The target, an HMA domain-containing protein from Rhodothermales: MDTQTPDTLRFGIEGMTCGGCVASATRALERTPGVTVEQLTLDGPAIVRLADGADQNTVRGAVEGAGFQAVFDAE

The starting design, an 89-residue minibinder: SRAAIEREAARINMSDDALELFQSLNRAKREGRSVRRAARRIARELGGDAAEFARLLAREPAVESLTMPEIHAMGWRFLLEVVRERLAG

Backbone model:
Amino acid sequence: MDTQTPDTLRFGIEGMTCGGCVASATRALERTPGVTVEQLTLDGPAIVRLADGADQNTVRGAVEGAGFQAVFDAE
Amino acid sequence: SRAAIEREAARINMSDDALELFQSLNRAKREGRSVRRAARRIARELGGDAAEFARLLAREPAVESLTMPEIHAMGWRFLLEVVRERLAG
């Protein structure tokens, strides 16, 4: 299938224990080229849209750089 | 109100200075460098609320044993207090 639609990545983030953590993780992701945050809450799955060559490693780098842990097998 | 305090604290925590602070502390921990020393450096290089929190961390006796989630939680509590004071006048 030829995808013309931006990729969506659903994943978990461990280490977010407060409202400030959500803000920090959101900022880290939003500053990352090619990553747009669609959903990020304390207890729900994180959902981002990927563009411009951004991939799972790009997302992991942003999240872990802020001090959290990204979990990509959380379906 | 509590809701207003939390909204403003979250907004501050989305700033570039807040992100730089947490990224620098995390980098120090990952590289096996002193978190206290990194916090002192941040306090000199950044301003405002980020610098003030960095000074608080630099004085924390157990700072080297804190995990990043604990550091984030401390920062959140710090911002809630600072914002509460600002909104109260």
């Amino acid at each position: 299938m030829d995808t013309q639609t931006p990729d969506t990545l659903r994943f978990g983030i461990e280490g977010m224990t407060c409202g400030g953590c959500v803000a920090s993780a959101t900022r880290a992701l939003e500053r990352t080229p090619g990553v747009t945050v669609e959903q990020l809450t304390l207890d729900g799955p994180a959902i981002v849209r990927l563009a411009d060559g951004a991939d799972q490693n790009t997302v992991r780098g942003a999240v872990e750089g802020a001090g959290f842990q990204a979990v990509f097998d959380a379906e | 109100s509590r809701a207003a305090i939390e909204r403003e604290a979250a907004r501050i925590n989305m700033s570039d200075d807040a992100l730089e602070l947490f990224q620098s502390l995390n980098r120090a921990k990952r590289e096996g460098r002193s978190v206290r020393r990194a916090a002192r450096r941040i306090a000199r290089e950044l301003g405002g609320d980020a610098a003030e929190f960095a000074r608080l961390l630099a004085r924390e006796p157990a700072v080297e044993s804190l995990t990043m989630p604990e550091i984030h939680a401390m920062g959140w509590r710090f911002l809630l207090e600072v914002v509460r004071e600002r909104l109260a006048g």

The site on the target has three parts. A loop holding Gly15, Thr17 and Cys18 leads into a helix that begins with small residues (Gly19, Gly20, Ala23, Ser24). Farther along, that helix carries the charged Arg27, Glu30 and Arg31. Nearby, Glu64 to Phe68 form the end of another helix and the loop after it. The binder meets these surfaces with helices 1, 2 and 5 and the loop between the first two.

Nothing here is measured: all structures and binding outcomes are computed predictions. Each mutant is made from, and compared with, the best design so far, called the baseline.

## Mutant 1: L19F/F22V

Does L19F/F22V leave binding intact? No, it is predicted to impair it. On binder helix 2, Phe19 lies against the target's Arg27, Ala28 and Arg31, just as Leu19 does. Val22 rests on target Ala66, which Phe22 only grazes. Elsewhere, binder Asn13 gains packing against Gly20 but loses its hydrogen bond to Ser24. Exchanging large and small side chains may shift the fit enough to cost that bond.

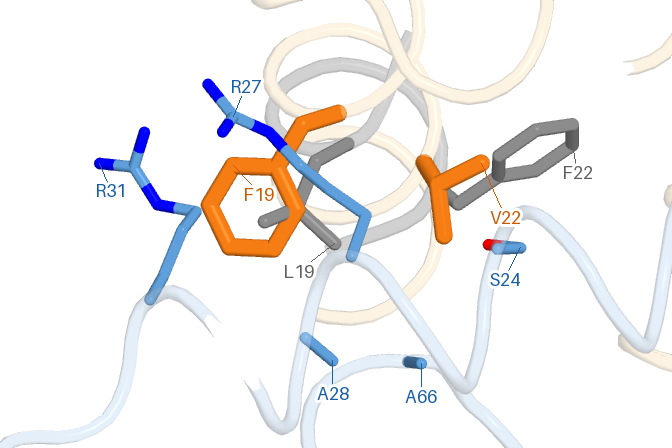
L19F/F22V near target Ser24, Arg27, Ala28, Arg31 and Ala66, with old side chains gray, new ones orange and target residues blue. Dashes in these pictures mark polar contacts in a single prediction; the text follows the consensus of the predictions, so the two can differ.

## Mutant 2: M14R/Q23K

Say we put M14R/Q23K into the binder: gain, loss or no real change? No real change is predicted, and the baseline stays. Met14, in the binder's loop, packs against target Ala23 and Thr26 and hydrogen-bonds to Arg27 through its backbone. Arg14 trades these for a salt bridge to Glu30, plausibly an even exchange. On helix 2, Lys23 skims the target's Gly65 and Ala66 as lightly as Gln23 does.

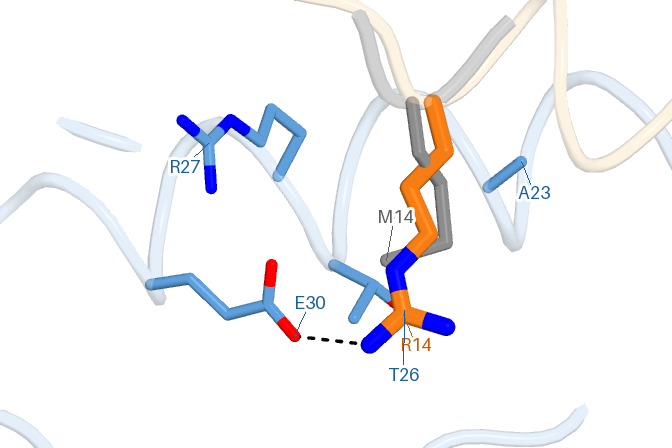
M14R beside target Ala23, Thr26, Arg27 and Glu30.

## Mutant 3: Q23F/W76V

Does Q23F/W76V hold the target more tightly? Seemingly not; its predicted grip loosens drastically, and no reliable complex emerges. In the baseline, Trp76 on helix 5 covers target Cys18, Gly19 and Gly20. Glycines leave backbone exposed for a broad ring to lie on, and valine is probably too small to substitute. Phe23 also adds bulk near target Gly65 and Ala66, so it may share the blame.

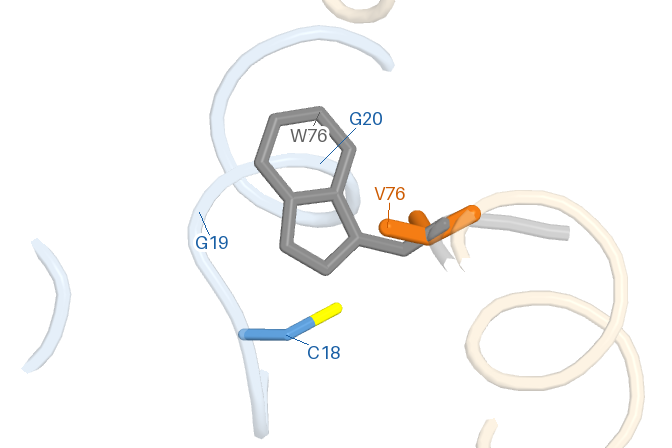
W76V beside target Cys18, Gly19 and Gly20.

## Mutant 4: D16Q/L19R

How does D16Q/L19R compare with the baseline? It probably falls far short, as the model cannot place it convincingly on the target. On helix 2, Asp16 forms salt bridges with target Arg27 and Arg31, while Leu19 packs against the same arginines. The changes remove a negative charge and add a positive one beside this positive patch, making repulsion a likely explanation.

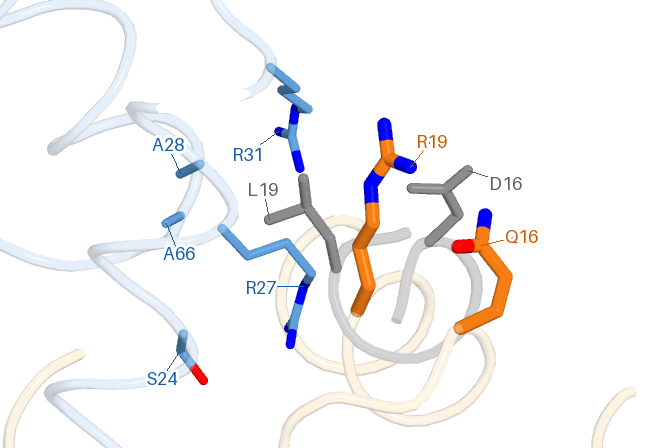
D16Q/L19R near target Arg27, Ala28 and Arg31.

## Mutant 5: M14L/D16E

Is M14L/D16E predicted to strengthen or weaken binding? To weaken it greatly, leaving the binder's position uncertain. Both changes look conservative. However, branched leucine may not follow Met14's path across target Ala23 and Thr26, and glutamate holds its charge farther out than Asp16 does when pairing with Arg27 and Arg31. Either could disturb the fit.

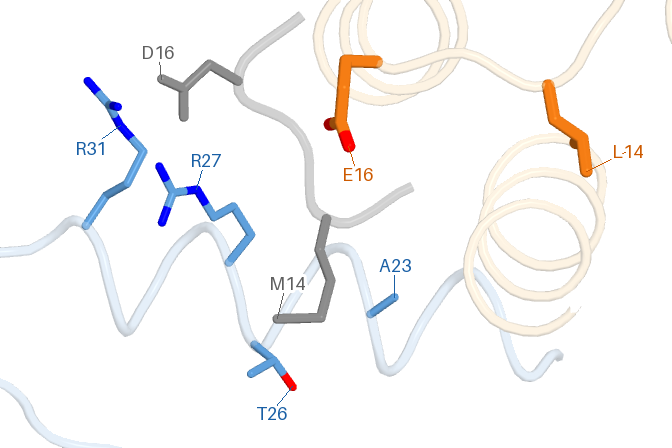
M14L/D16E laid onto the earlier design's pose, near target Ala23, Thr26, Arg27 and Arg31.

## Mutant 6: M68N/A73I

How does M68N/A73I alter recognition of the target? Predicted recognition worsens sharply, with no dependable binding arrangement. Both positions lie on helix 5, where Met68 rests on target Gly67 and Ala73 just brushes Thr17 and Cys18. Shorter, polar asparagine may fail to cover the glycine, while isoleucine may crowd the target's loop.

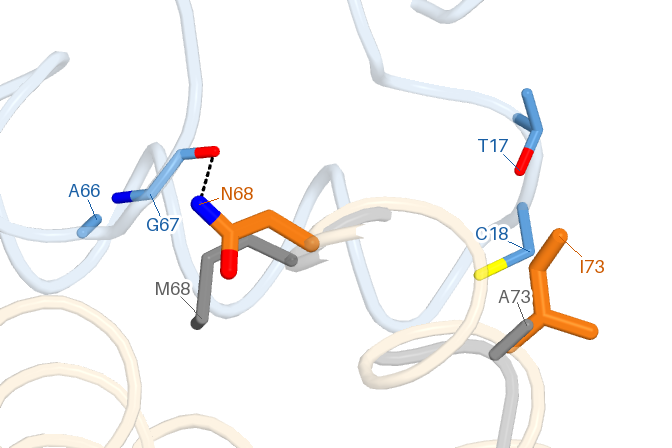
M68N/A73I near target Thr17, Cys18, Ala66 and Gly67.

## Mutant 7: N26G/W76Y

Does binding survive N26G/W76Y intact? No, it is predicted to suffer badly, and the docking becomes unreliable. Asn26 on helix 2 hydrogen-bonds to the backbone of target Glu64 and Gly65 and packs against Gly67. Glycine has no side chain for this and tends to loosen helices. Tyr76 stays aromatic but offers Cys18, Gly19 and Gly20 a smaller face than tryptophan. The two effects cannot be separated.

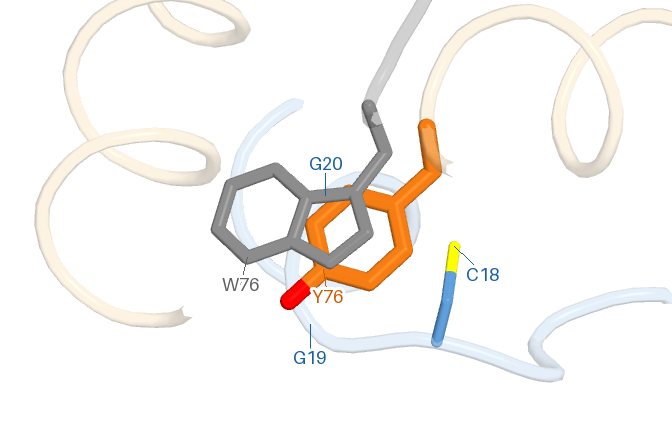
W76Y beside target Cys18, Gly19 and Gly20.

## Mutant 8: L19I/A73S

Suppose the binder carries L19I/A73S: gain, loss or no real change? A predicted loss. Ile19 keeps leucine's contacts with target Arg27 and Arg31 but touches Ser24 in place of Ala28. Ser73 gains a hydrogen bond to Thr17, which alanine cannot make. A new hydrogen bond need not pay off, since both partners give up water to form it, and isoleucine's different branching may fit less well.

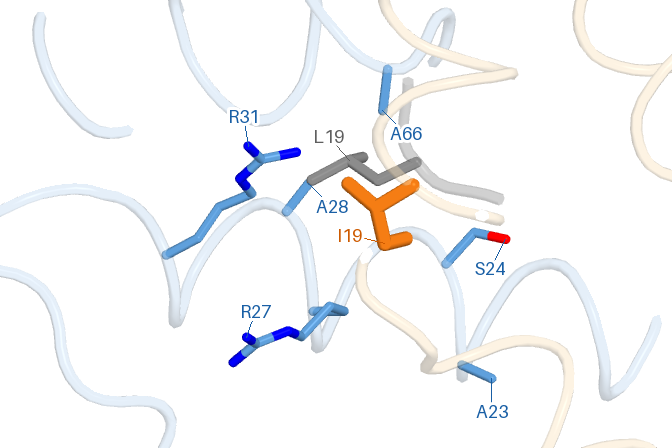
L19I among target Ser24, Arg27, Ala28 and Arg31.

## Mutant 9: P69F/H72E

Does P69F/H72E grip the target more firmly? Apparently not; the modelled hold is far weaker, with no trustworthy placement. On helix 5, Pro69 sits against target Gly15, while His72 packs against Cys21 and Phe68 and hydrogen-bonds to the backbone of Ala66. Glutamate would put a charge there and could not donate a hydrogen bond. Phenylalanine may also be too large for proline's place.

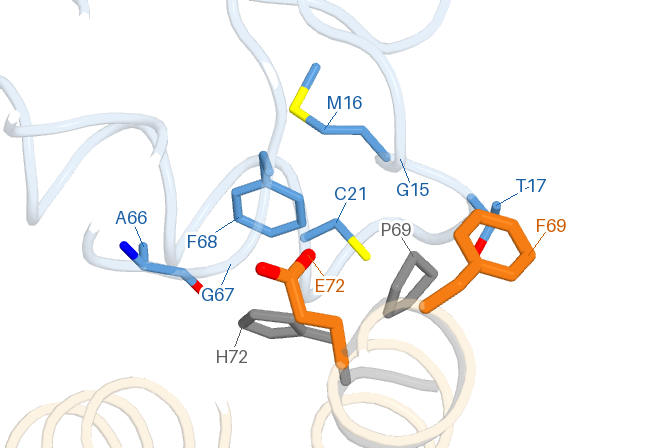
P69F/H72E laid onto the earlier design's pose, near target Gly15, Cys21, Ala66 and Phe68.

## Mutant 10: A10F/M14R

How does A10F/M14R measure up to the baseline? It probably outperforms it, and becomes the new baseline. On helix 1, Ala10 hardly reaches target Ala23, whereas Phe10 covers both Val22 and Ala23. Arg14 again pairs with Glu30, but now also lays its long stem along Ala23, Thr26 and Arg27. Binder Asn13 gains packing against Gly20 and Ala23. Since M14R brings no predicted gain alongside Q23K, the new hydrophobic contact may be the difference, though A10F is never tested alone.

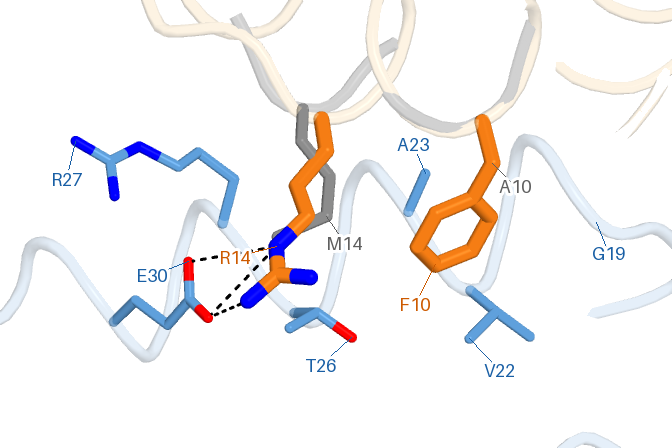
A10F/M14R near target Val22, Ala23, Thr26, Arg27 and Glu30.

## Mutant 11: A18F/M74L

Should A18F/M74L strengthen or weaken binding? It is predicted to strengthen it, and both changes are carried forward. Neither position 18 on helix 2 nor position 74 on helix 5 touches the target consistently, before or after. Elsewhere, binder His72 gains a hydrogen bond to Ser24, and Asn13 loses its bond to the Gly20 backbone. Altered packing within the binder might adjust its helices, but the contacts do not establish a cause.

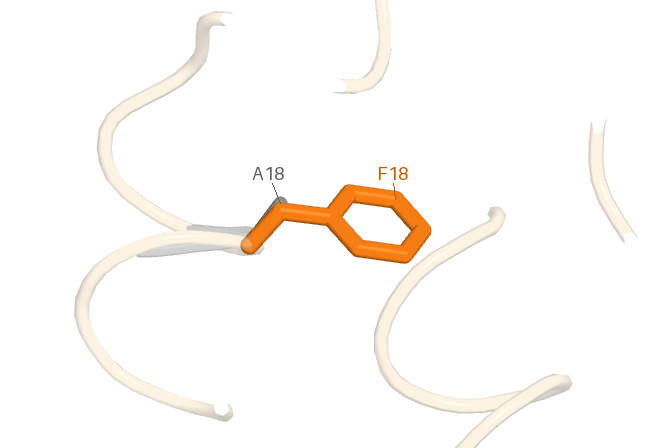
A18F, with no target residue close enough to be drawn.

## Mutant 12: F10E/N13D

What does F10E/N13D do to recognition? It makes predicted recognition much worse. Glu10 gives up phenylalanine's packing on target Val22 and scarcely meets Ala23. Asp13, also on helix 1, still lies against Gly20 and Ala23 but lacks asparagine's hydrogen bond to Ser24. This uncharged stretch of the target probably offers little to compensate two carboxylates for leaving water.

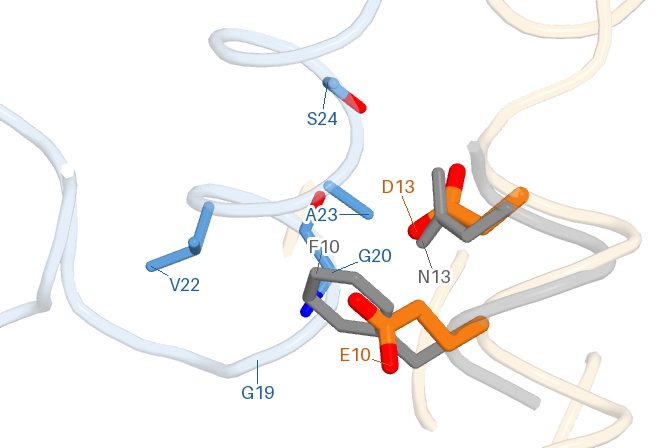
F10E/N13D near target Gly20, Val22, Ala23 and Ser24.

## Mutant 13: N26Q/M68V

Is binding preserved with N26Q/M68V? No, a severe loss is predicted, and the model settles on no credible complex. Glutamine keeps the amide of Asn26, but its extra carbon may misalign the hydrogen bonds to the backbone of target Glu64 and Gly65. Valine is hydrophobic like Met68, yet may be too short to reach Gly67. Length could matter at either position.

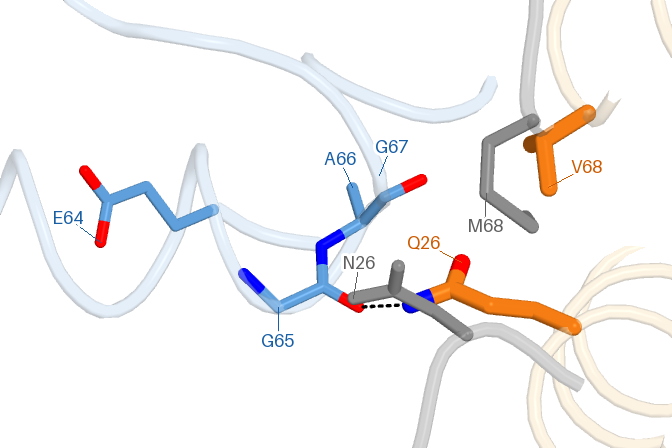
N26Q/M68V near target Glu64, Gly65, Ala66 and Gly67.

## Mutant 14: R14D/L19R

Say we introduce R14D/L19R: gain, loss or no real change? A large predicted loss, with no well-defined docking. Aspartate can reproduce neither Arg14's salt bridge to target Glu30 nor its long packing surface. Arg19 again replaces leucine with a positive charge beside target Arg27 and Arg31. The binder's net charge is unchanged, suggesting that where each charge sits matters.

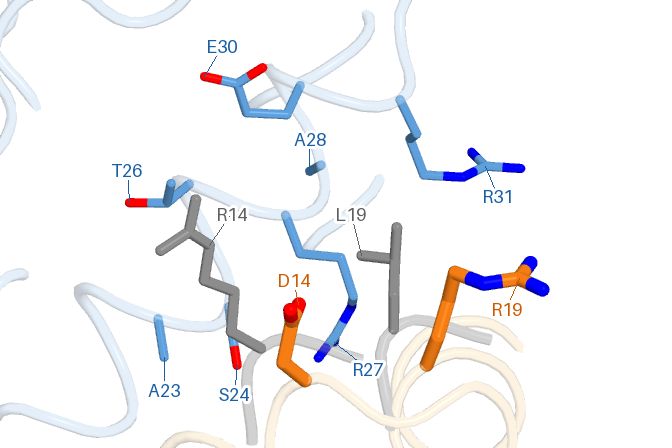
R14D/L19R near target Ala23, Thr26, Arg27, Glu30 and Arg31.

## Mutant 15: R14E/D16E

Does R14E/D16E cling to the target more tightly? Seemingly not; the computed grip is much looser. Glu14 still touches target Arg27, but loses Ala23 and Thr26 and puts a like charge next to Glu30. Glu16 keeps the salt bridges to Arg27 and Arg31 and adds packing on Arg27, while binder Asn13 regains its bond to the Gly20 backbone. Position 14 is therefore the likelier culprit, although D16E also appears in the much weaker prediction for M14L/D16E.

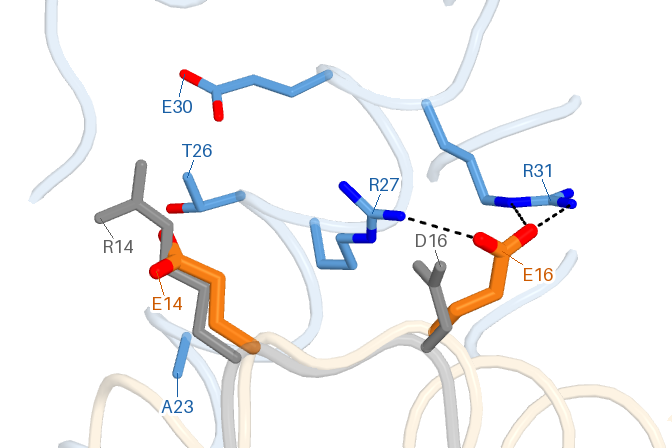
R14E/D16E near target Arg27, Glu30 and Arg31.

## Mutant 16: R14D/L19A

Where does R14D/L19A stand against the baseline? Probably far below it. Asp14 abandons arginine's contacts and forms salt bridges with target Arg27 and Arg31. Ala19 makes no lasting contact where leucine packs against Arg27, Ala28 and Arg31. Binder Phe10 also loses Val22, and Asn13 no longer packs on Gly20 and Ala23. The new charge pairs apparently cannot repay so much lost packing.

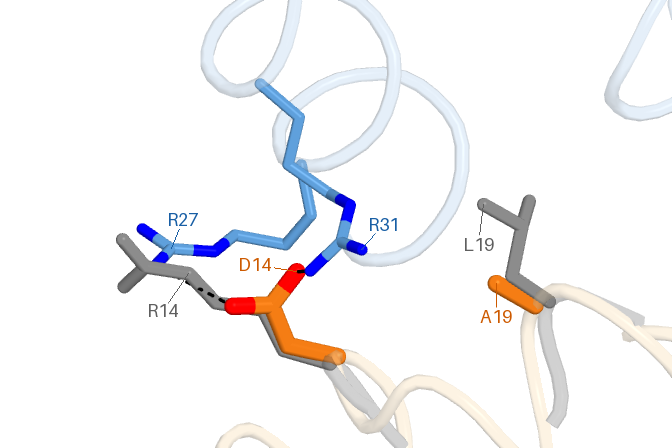
R14D/L19A with the old binder laid onto the new pose, near target Arg27 and Arg31.

## Mutant 17: N26A/H72K

Is N26A/H72K expected to strengthen or weaken binding? To weaken it markedly, with no convincing bound position. Alanine cannot make Asn26's hydrogen bonds to the backbone of target Glu64 and Gly65. His72 now bonds to both Ser24 and the Ala66 backbone while packing on Cys21 and Phe68. Lysine can donate hydrogen bonds, but its flexible, charged chain is probably a poor substitute for that compact ring.

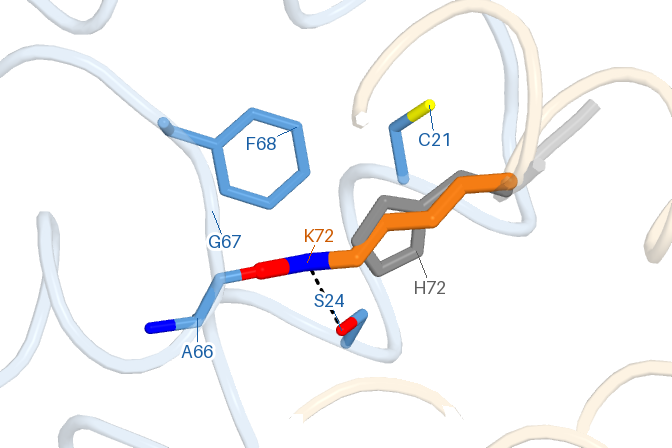
H72K among target Cys21, Ser24, Ala66 and Phe68.

## Mutant 18: N13H/L19I

How does N13H/L19I affect recognition? Predicted recognition deteriorates steeply, and the complex becomes doubtful. Asn13 fits against target Gly20 and Ala23 while hydrogen-bonding to Ser24, and a histidine ring may be too bulky there. Ile19 again alters the shape presented to Arg27, Ala28 and Arg31. The predicted loss is milder for L19I/A73S, which hints at a cost from His13, though the baselines differ.

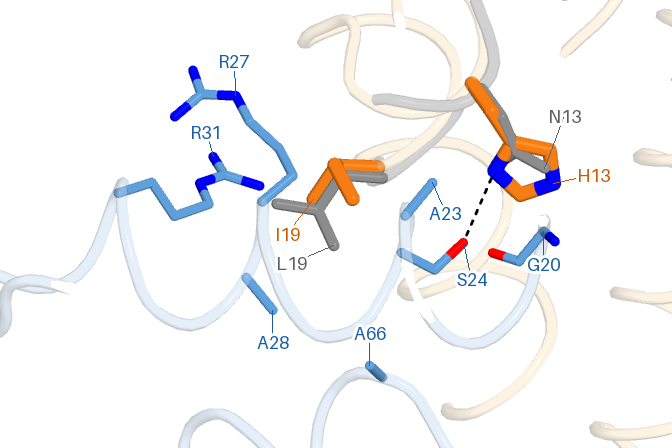
N13H/L19I near target Gly20, Ala23, Ser24, Arg27, Ala28 and Arg31.

## Mutant 19: A58V/L87R

Does A58V/L87R leave binding intact? Yes, it is predicted to improve it, and this mutant becomes the baseline. Position 58 on helix 4 and position 87 on helix 5 have no persistent contact with the target in either design. An effect on the binder's own fold or surface is possible, but the contacts do not explain the gain.

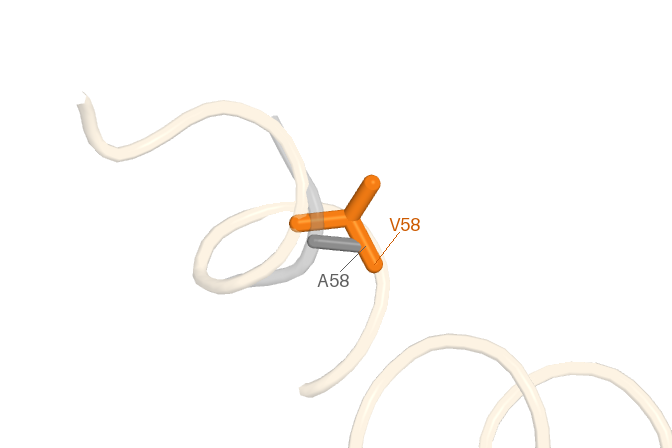
A58V, with no target residue near enough to be shown.

## What the target wants

The best design carries A10F/M14R/A18F/A58V/M74L/L87R. It is predicted to bind far better than the start, with a confidently modelled interface.

Its sequence: SRAAIEREAFRINRSDDFLELFQSLNRAKREGRSVRRAARRIARELGGDAAEFARLLVREPAVESLTMPEIHALGWRFLLEVVRERRAG

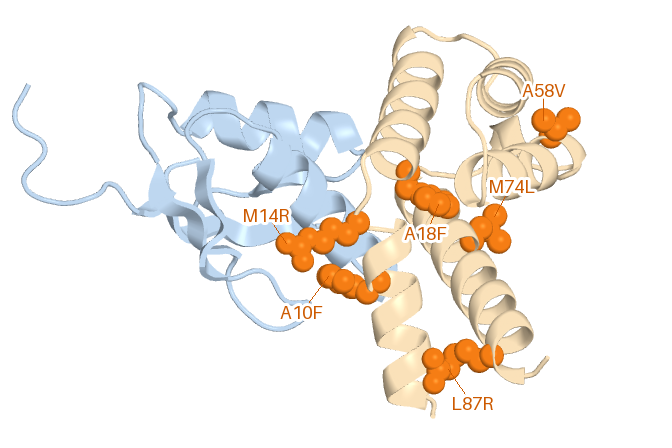
The whole final complex, with the target pale blue, the binder pale orange and side chains that differ from the start as orange spheres.

Because every mutant carries two changes, preferences at single positions are inferences. Along the target's helix, the predictions favor a large hydrophobic residue, Phe10, over Val22 and Ala23, and a small neutral amide, Asn13, bonding to Ser24. Position 14 suits a long side chain that packs along the helix, such as Arg14, which also pairs with Glu30. The target's Arg27 and Arg31 are best met by acidic Asp16 and nonpolar Leu19.

Around the target's loops, the predictions favor keeping the starting residues. Asn26 bonds to the backbone of Glu64 and Gly65, Met68 covers Gly67, and compact Pro69 meets Gly15. The ring of His72 links Ser24, Ala66 and Phe68, while broad Trp76 lies over Cys18, Gly19 and Gly20.

The predictions argue against acids at binder positions 10, 13 and 14, a positive charge at 19, either charge in place of His72, and smaller side chains at 26, 68 and 76. Even conservative swaps at this interface deserve caution, and a new hydrogen bond or salt bridge does not ensure a gain. Positions without steady target contact remain worth exploring, since both A18F/M74L and A58V/L87R improve predicted binding.